Student: The target is a putative bacterial Zn-dependent hydrolase of the beta-lactamase fold.

Target sequence: MALPMDITFISGQTFKIKGRTGITLTDPIGPTIESLNGEKKTFTGPGEYEVSGISIIGISTDDGTLFIYEVDGLRICHVGNLKKKLPENKLSFIGDIDILLTSIGPETIEIIQQIESYYVIPFDYESQEQLDKFLKDSGLTVEKMSKFSLKKEEIIEESSAQVIVLEKN

Starting minibinder: VKIVTKKQFLEIMAERAEETGSERLRELAEEVGERYEKHDMYGEEGVFIYEILGKEVTFKAIFISEEEAQ

The two are predicted to dock like this:
Amino acid sequence: MALPMDITFISGQTFKIKGRTGITLTDPIGPTIESLNGEKKTFTGPGEYEVSGISIIGISTDDGTLFIYEVDGLRICHVGNLKKKLPENKLSFIGDIDILLTSIGPETIEIIQQIESYYVIPFDYESQEQLDKFLKDSGLTVEKMSKFSLKKEEIIEESSAQVIVLEKN
Amino acid sequence: VKIVTKKQFLEIMAERAEETGSERLRELAEEVGERYEKHDMYGEEGVFIYEILGKEVTFKAIFISEEEAQ
């Protein structure tokens, strides 16, 4: 029986992603991977990192670096400070994304449509009013919770995207 | 930073794989090279860090096409 991957919100744009082999934090400067023995490593910038059974791909954009985390077979994309739709070659390079972690901005709905993830988790929104407008404009089903847990086999292909609003405990 | 074609990248990583005894590193290099070529990621700088058998392998590169390397 496989344990689920867990995502919890820490602050700002930082989430904690817990997998079977380690933990990664989505800090603004770059990903941090913590192995089960507590050893931590921080990576910055575009490239590819594979440590402690966690794979991370960083992609340069005009607005900084976007990161893709592969943990327990799930692909999580953290857009960082992305403000504009991705160019086609980078969109194709990203590939399939199960969970999208995104800020809210003028092109966010278009970015969600480009990436076509099963789950969308907004972060670092300026106000409840901004969040509420985004939720309404998205037209997507919304759930609020303090911890998001998912197994790869629970994903139903071709299902509509769903927004998960993660709240601090 | 090394400026490399896909072929040059694979050659460098094959040497690293021999030094570390890691077939996984060779597989990773092939996947990376194919991914960058397939999606036209030329000119993009990347840092590649892999933890293999308790050792860290680090490589920083910018990929170019074979034509550009001439």
């Amino acid at each position: 029986m496989a344990l689920p991957m867990d995502i919890t919100f820490i602050s700002g744009q930082t989430f904690k992603i817990k997998g079977r082999t380690g933990i990664t934090l989505t800090d603004p400067i770059g990903p941090t991977i913590e192995s089960l023995n507590g050893e931590k490593k921080t990576f910055t910038g575009p490239g590819e990192y594979e440590v402690s059974g966690i794979s991370i791909i960083g992609i340069s954009t005009d607005d900084g670096t976007l990161f893709i985390y592969e943990v327990d077979g799930l692909r999580i994309c953290h857009v960082g400070n992305l403000k504009k739709k991705l160019p086609e070659n980078k969109l194709s390079f990203i590939g399939d994304i199960d969970i999208l972690l995104t800020s809210i901005g003028p092109e966010t709905i278009e970015i969600i449509q480009q990436i076509e993830s099963y789950y969308v988790i907004p972060f670092d929104y300026e106000s409840q009013e901004q969040l509420d407008k985004f939720l309404k404009d998205s037209g997507l089903t919304v759930e609020k919770m303090s911890k998001f847990s998912l197994k790869k086999e629970e994903i139903i292909e071709e299902s509509s995207a769903q927004v998960i609003v993660l709240e601090k405990n | 930073v090394k400026i490399v074609t896909k072929k040059q990248f694979l050659e460098i990583m094959a040497e690293r794989a021999e030094e570390t005894g890691s077939e996984r590193l060779r597989e990773l290099a092939e996947e990376v090279g194919e991914r960058y070529e397939k999606h036209d990621m030329y000119g993009e700088e990347g840092v590649f860090i892999y933890e293999i058998l308790g050792k860290e392998v680090t490589f920083k590169a910018i990929f170019i096409s074979e034509e550009e390397a001439q």

Tutor: All structures and binding effects here are predicted by computation rather than measured.

Student: What does Y50→F do in the binder's second strand?

Tutor: It is predicted to be neutral, so the starting design remains our template, the best so far. Y50 lies against target E50 and hydrogen-bonds to target E48. Phenylalanine keeps the packing but loses that bond, while binder F48 gains contact with target G47. The hydroxyl seems dispensable.

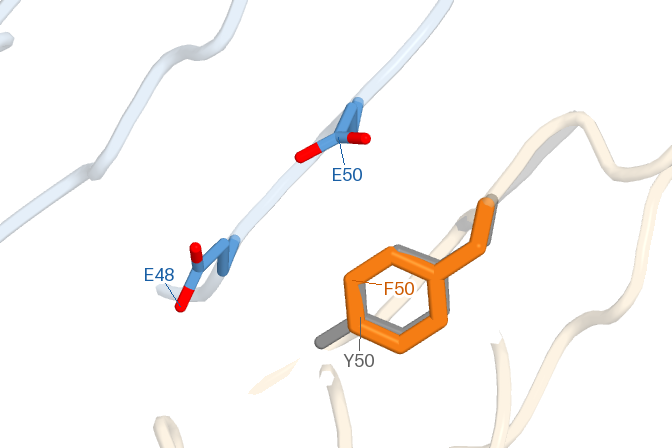
Y50→F beside target E48 and E50, with the old side chain gray, the new one orange and target residues blue. Only one of the repeated predictions is pictured each time, with dashes for its possible hydrogen bonds; the description keeps to bonds found in a majority of the models.

Student: And H39→K, in the second helix?

Tutor: Computed binding goes down. Both side chains touch S92 and F93 on a target helix, but only histidine hydrogen-bonds to S92, which may explain the preference.

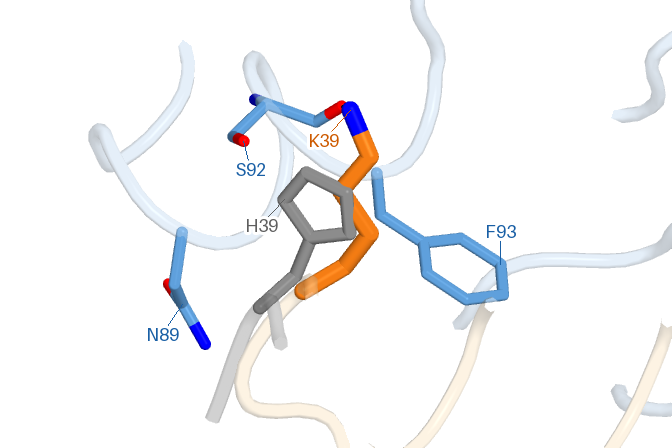
H39→K near target N89, S92 and F93.

Student: What about V47→T, in the second strand?

Tutor: The calculation favors it, and this mutant becomes the template. Like valine, threonine makes backbone hydrogen bonds with target P46 and E48 and rests against target Y49. Both are beta-branched, which suits a strand. Binder F48 now touches target G47, but that also happens with the neutral Y50→F, so the contacts leave the gain unexplained.

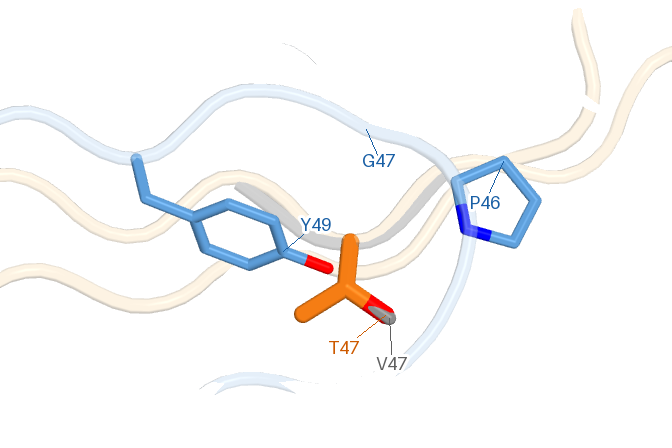
V47→T beside target P46, G47 and Y49.

Student: How does the loop edit M41→I fare?

Tutor: Computed binding is about the same, and methionine stays. Isoleucine keeps the contact with target F93 and adds one with target K90. Meanwhile, binder H39 and D40 lose backbone hydrogen bonds to target N89, and binder Y50 loses its bond to target E48. The changes may offset each other.

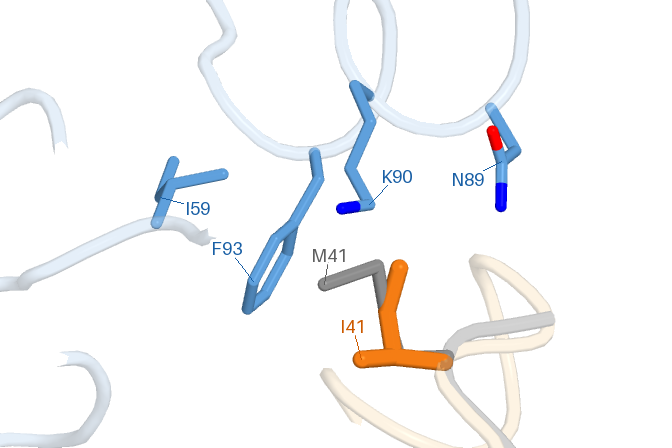
M41→I among target I59, N89, K90 and F93.

Student: What happens with I49→K, in the second strand?

Tutor: It is predicted to destabilize the complex greatly. Lysine retains isoleucine's backbone pairing with target E48 and E50 and still meets target F43 and Y49, but a charge probably suits that aromatic patch poorly. Elsewhere, binder F48, E51 and E56 lose their respective contacts with target G47, S52 and K41.

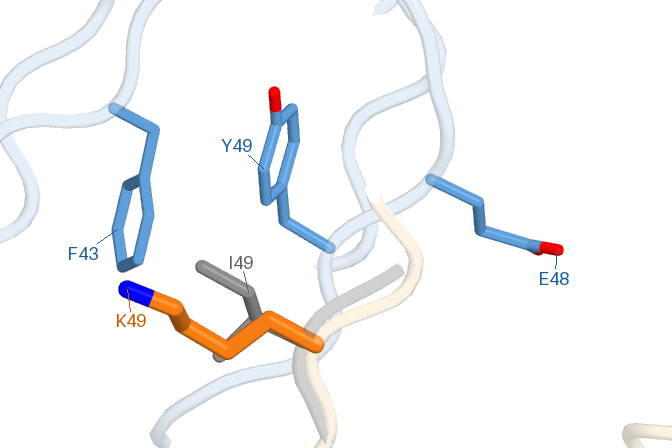
I49→K beside target F43, E48 and Y49.

Student: And E51→W, further along that strand?

Tutor: That is computed to be unfavorable. Backbone pairing with target E50 and contact with target V51 persist, and tryptophan leans against target K41. However, glutamate's hydrogen bond to the target S52 backbone disappears, as do binder E56's salt bridge with K41 and binder H39's backbone bond to target N89. The added packing apparently cannot compensate.

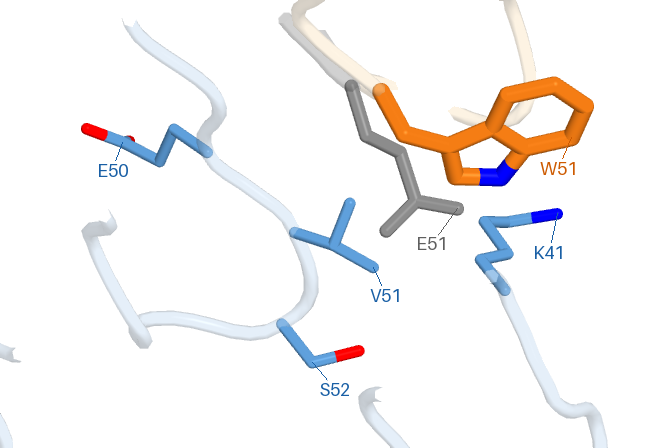
E51→W near target K41, E50, V51 and S52.

Student: Suppose V32→N, T47→W and E51→L come together?

Tutor: The calculation strongly disfavors this mutant. In the template, V32 in the second helix only grazes target E48, while T47 and E51 pair with the target's backbone. The mutant cannot be placed reliably, so its contacts are unknown and no single edit can be blamed.

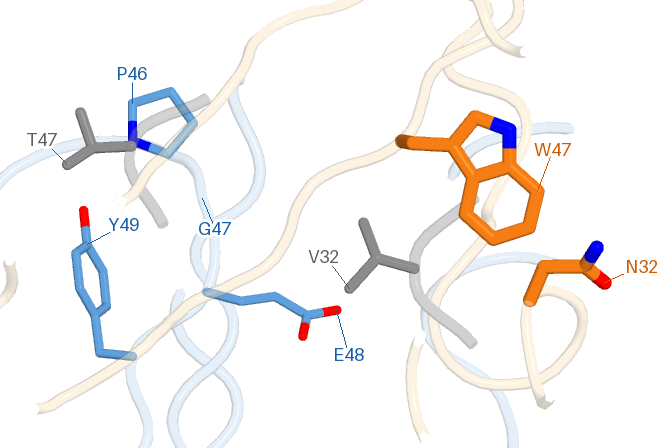
T47→W and V32→N, overlaid on the template's pose, near target P46, G47, E48 and Y49.

Student: What about R24→L, I49→P and E51→D?

Tutor: Computed binding falls sharply, and the binding arrangement is uncertain. Leucine cannot keep the salt bridge from R24, in the second helix, to target E50. Proline lacks the backbone NH that I49 offers for strand pairing, and aspartate shortens the reach of position 51. Any of these could contribute.

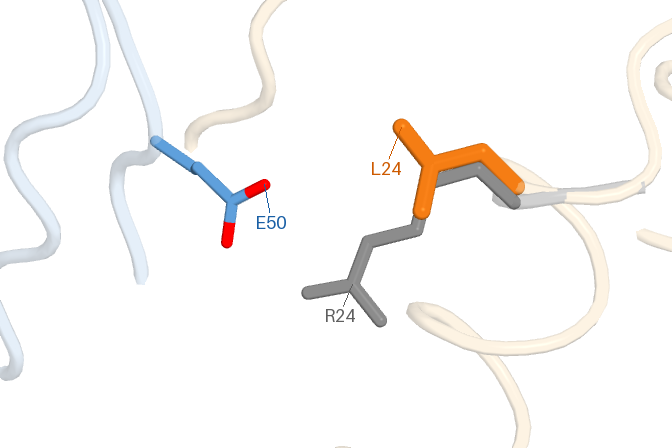
R24→L, overlaid on the template's pose, beside target E50.

Student: And V32→N with Y36→I and E51→W?

Tutor: Together they are predicted to be highly deleterious, with no dependable model of the complex. E51→W is already unfavorable alone. Removing the ring of Y36, which reaches target F93 from the second helix, may add to the cost, as may making position 32 polar.

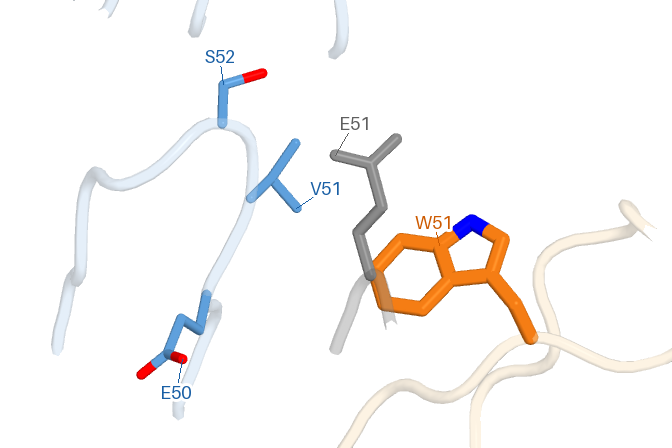
E51→W, overlaid on the template's pose, near target E50, V51 and S52.

Student: How do Y36→K, F48→R and Y50→E fare?

Tutor: The combination is computed to be very unfavorable. In the template, Y36 touches target F93, F48 covers target G47 and E48, and Y50 lies over target E48 and E50. All become charged, and the new glutamate could be repelled by those acids, though the mutant's placement is too uncertain to tell.

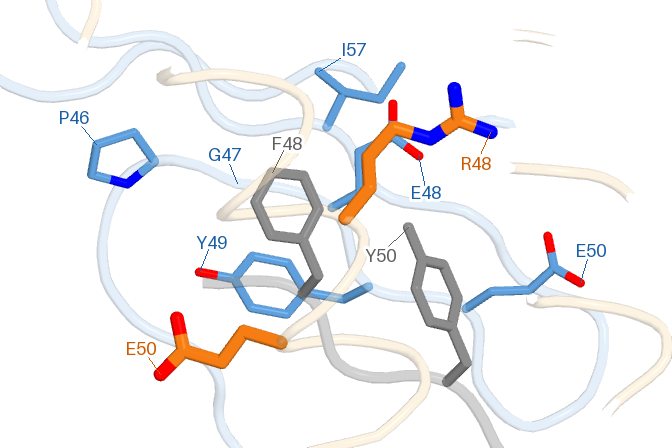
Y50→E and F48→R, overlaid on the template's pose, near target G47, E48 and E50.

Student: What does G46→Q do, in the second strand?

Tutor: Computed binding goes up markedly, making this the new template. Glycine only brushes target P46 and G47, whereas glutamine hydrogen-bonds to the G47 backbone. Binder Y36 also gains packing and a hydrogen bond with target E48. These additions plausibly outweigh the contacts that binder L28 and F48 lose with target E50 and G47.

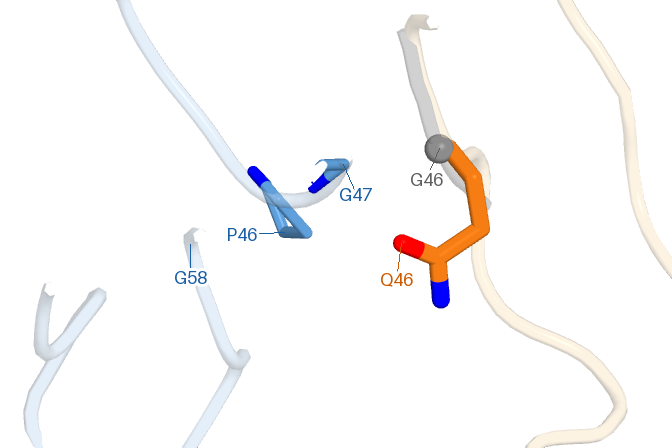
G46→Q beside target P46, G47 and G58.

Student: And T20→I, E30→K and F59→L?

Tutor: They are predicted to be beneficial as a group, and all join the template. They sit in the first helix, second helix and third strand, without persistent target contact before or after. Binder Q46 now nestles against target G47, and binder E51 trades its bond to target S52 for a salt bridge with target K41. The effect may be indirect, and no edit can be credited separately.

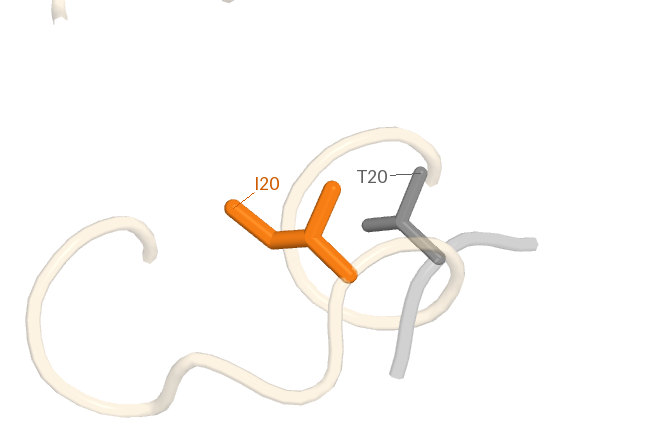
T20→I, with no target residue near enough to show.

Student: What about R35→G, M41→R and E44→Y?

Tutor: This mutant is heavily disfavored by the calculation and has no trustworthy placement. In the template, R35 and E44 form salt bridges with target E48 and K90, respectively, while R35 and M41 touch target F93. Losing those charge pairs could matter, and glycine may also loosen the second helix.

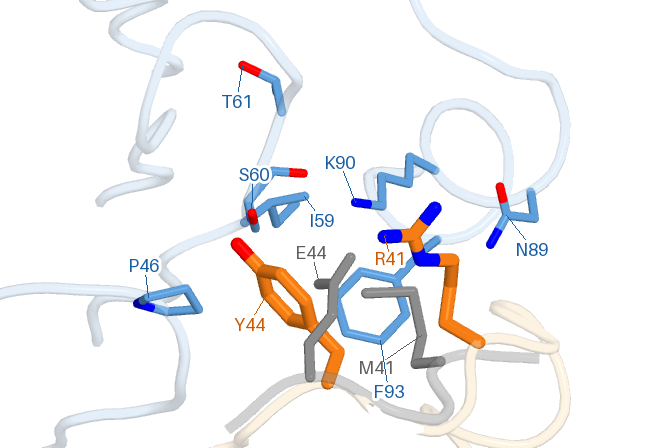
M41→R and E44→Y, overlaid on the template's pose, near target S60, K90 and F93.

Student: And F48→L, Y50→R and E56→H?

Tutor: They are predicted to destabilize the complex severely. The edits remove the rings lying on target E48 and E50, along with the third-strand acid that pairs with target K41. Arginine might seem suited to the acidic strand, but without a reliable structure or separate mutants, its role is unknown.

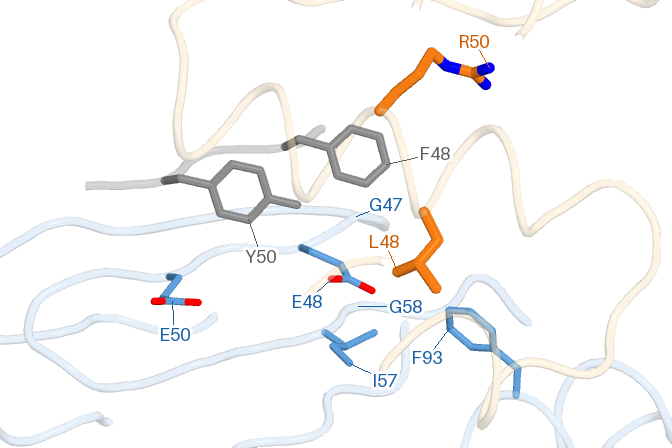
Y50→R and F48→L, overlaid on the template's pose, near target G47, E48 and E50.

Student: What does E44→W do in the loop?

Tutor: It is computed to be unfavorable. Tryptophan lies against target S60 and K90 but gives up glutamate's salt bridge with K90, and binder Q46 loses its packing against target G47. Charge pairing appears more useful here than bulk.

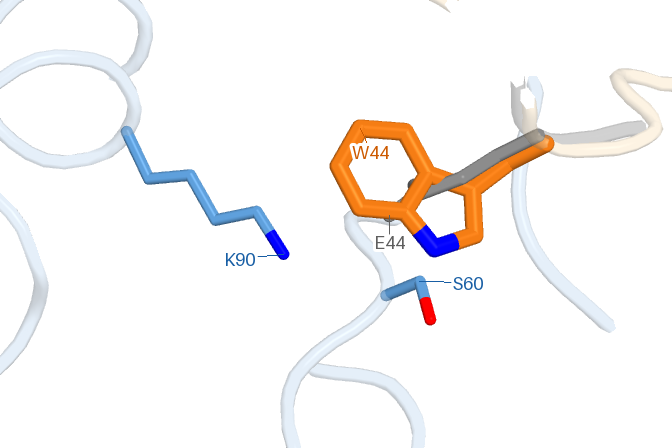
E44→W beside target S60 and K90.

Student: And E51→F?

Tutor: It is predicted to be neutral, so the template stands. Phenylalanine keeps the backbone pairing with target E50 and contact with target V51, and adds packing against target K41 and F43. Binder E51 and E56 no longer form salt bridges with K41, and binder Q46 loses its packing on target G47. Reaching F43, which tryptophan does not, may compensate, although those two mutants have different templates.

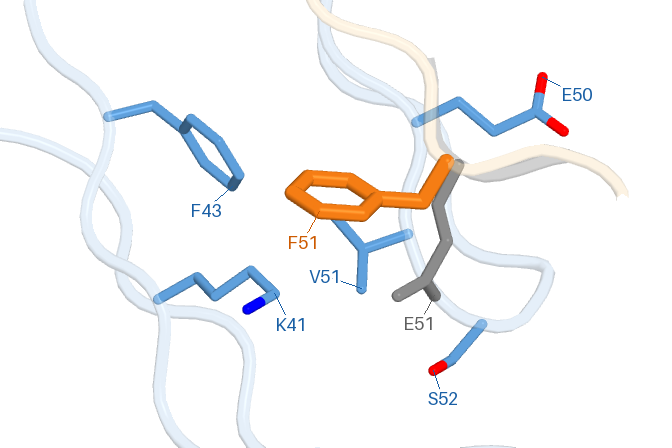
E51→F among target K41, F43, E50, V51 and S52.

Student: Which design is best overall?

Tutor: The one carrying T20→I, E30→K, G46→Q, V47→T and F59→L. Its computed binding is far better than the starting design's, and its interface is confidently predicted.

Its sequence: VKIVTKKQFLEIMAERAEEIGSERLRELAKEVGERYEKHDMYGEEQTFIYEILGKEVTLKAIFISEEEAQ

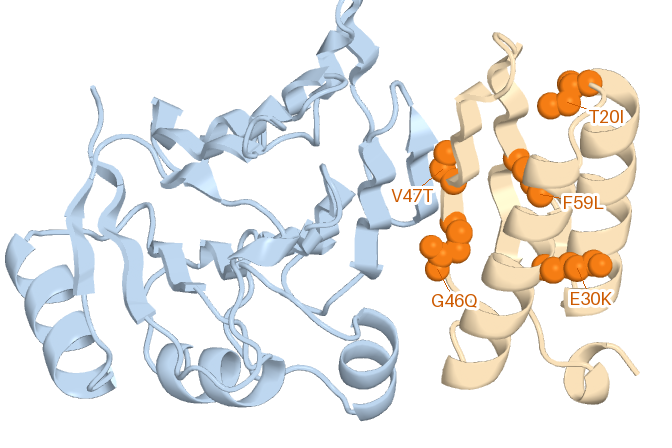
The final complex, with the target pale blue, the binder pale orange and side chains that differ from the start as orange spheres.

Student: What does this target want from a binder?

Tutor: The predictions favor a strand whose positions 47, 49 and 51 pair with the target backbone from P46 to E50. Along it, they prefer glutamine to glycine at 46, threonine to valine at 47, and hydrophobic isoleucine at 49. Position 50 accepts tyrosine or phenylalanine, and 51 glutamate or phenylalanine.

Around that strand, they favor histidine at 39 for target S92 and glutamate at 44 for target K90. The best model also gathers binder R35, Y36 and M41 around target F93, and pairs binder R24, R35 and E56 with target E50, E48 and K41, though no single edit tests those salt bridges directly.

The calculations argue most clearly against lysine at 49, and also against lysine at 39 and tryptophan at 44 or 51. They likewise disfavor replacing several of the interface's aromatic, salt-bridging or strand-pairing residues at once.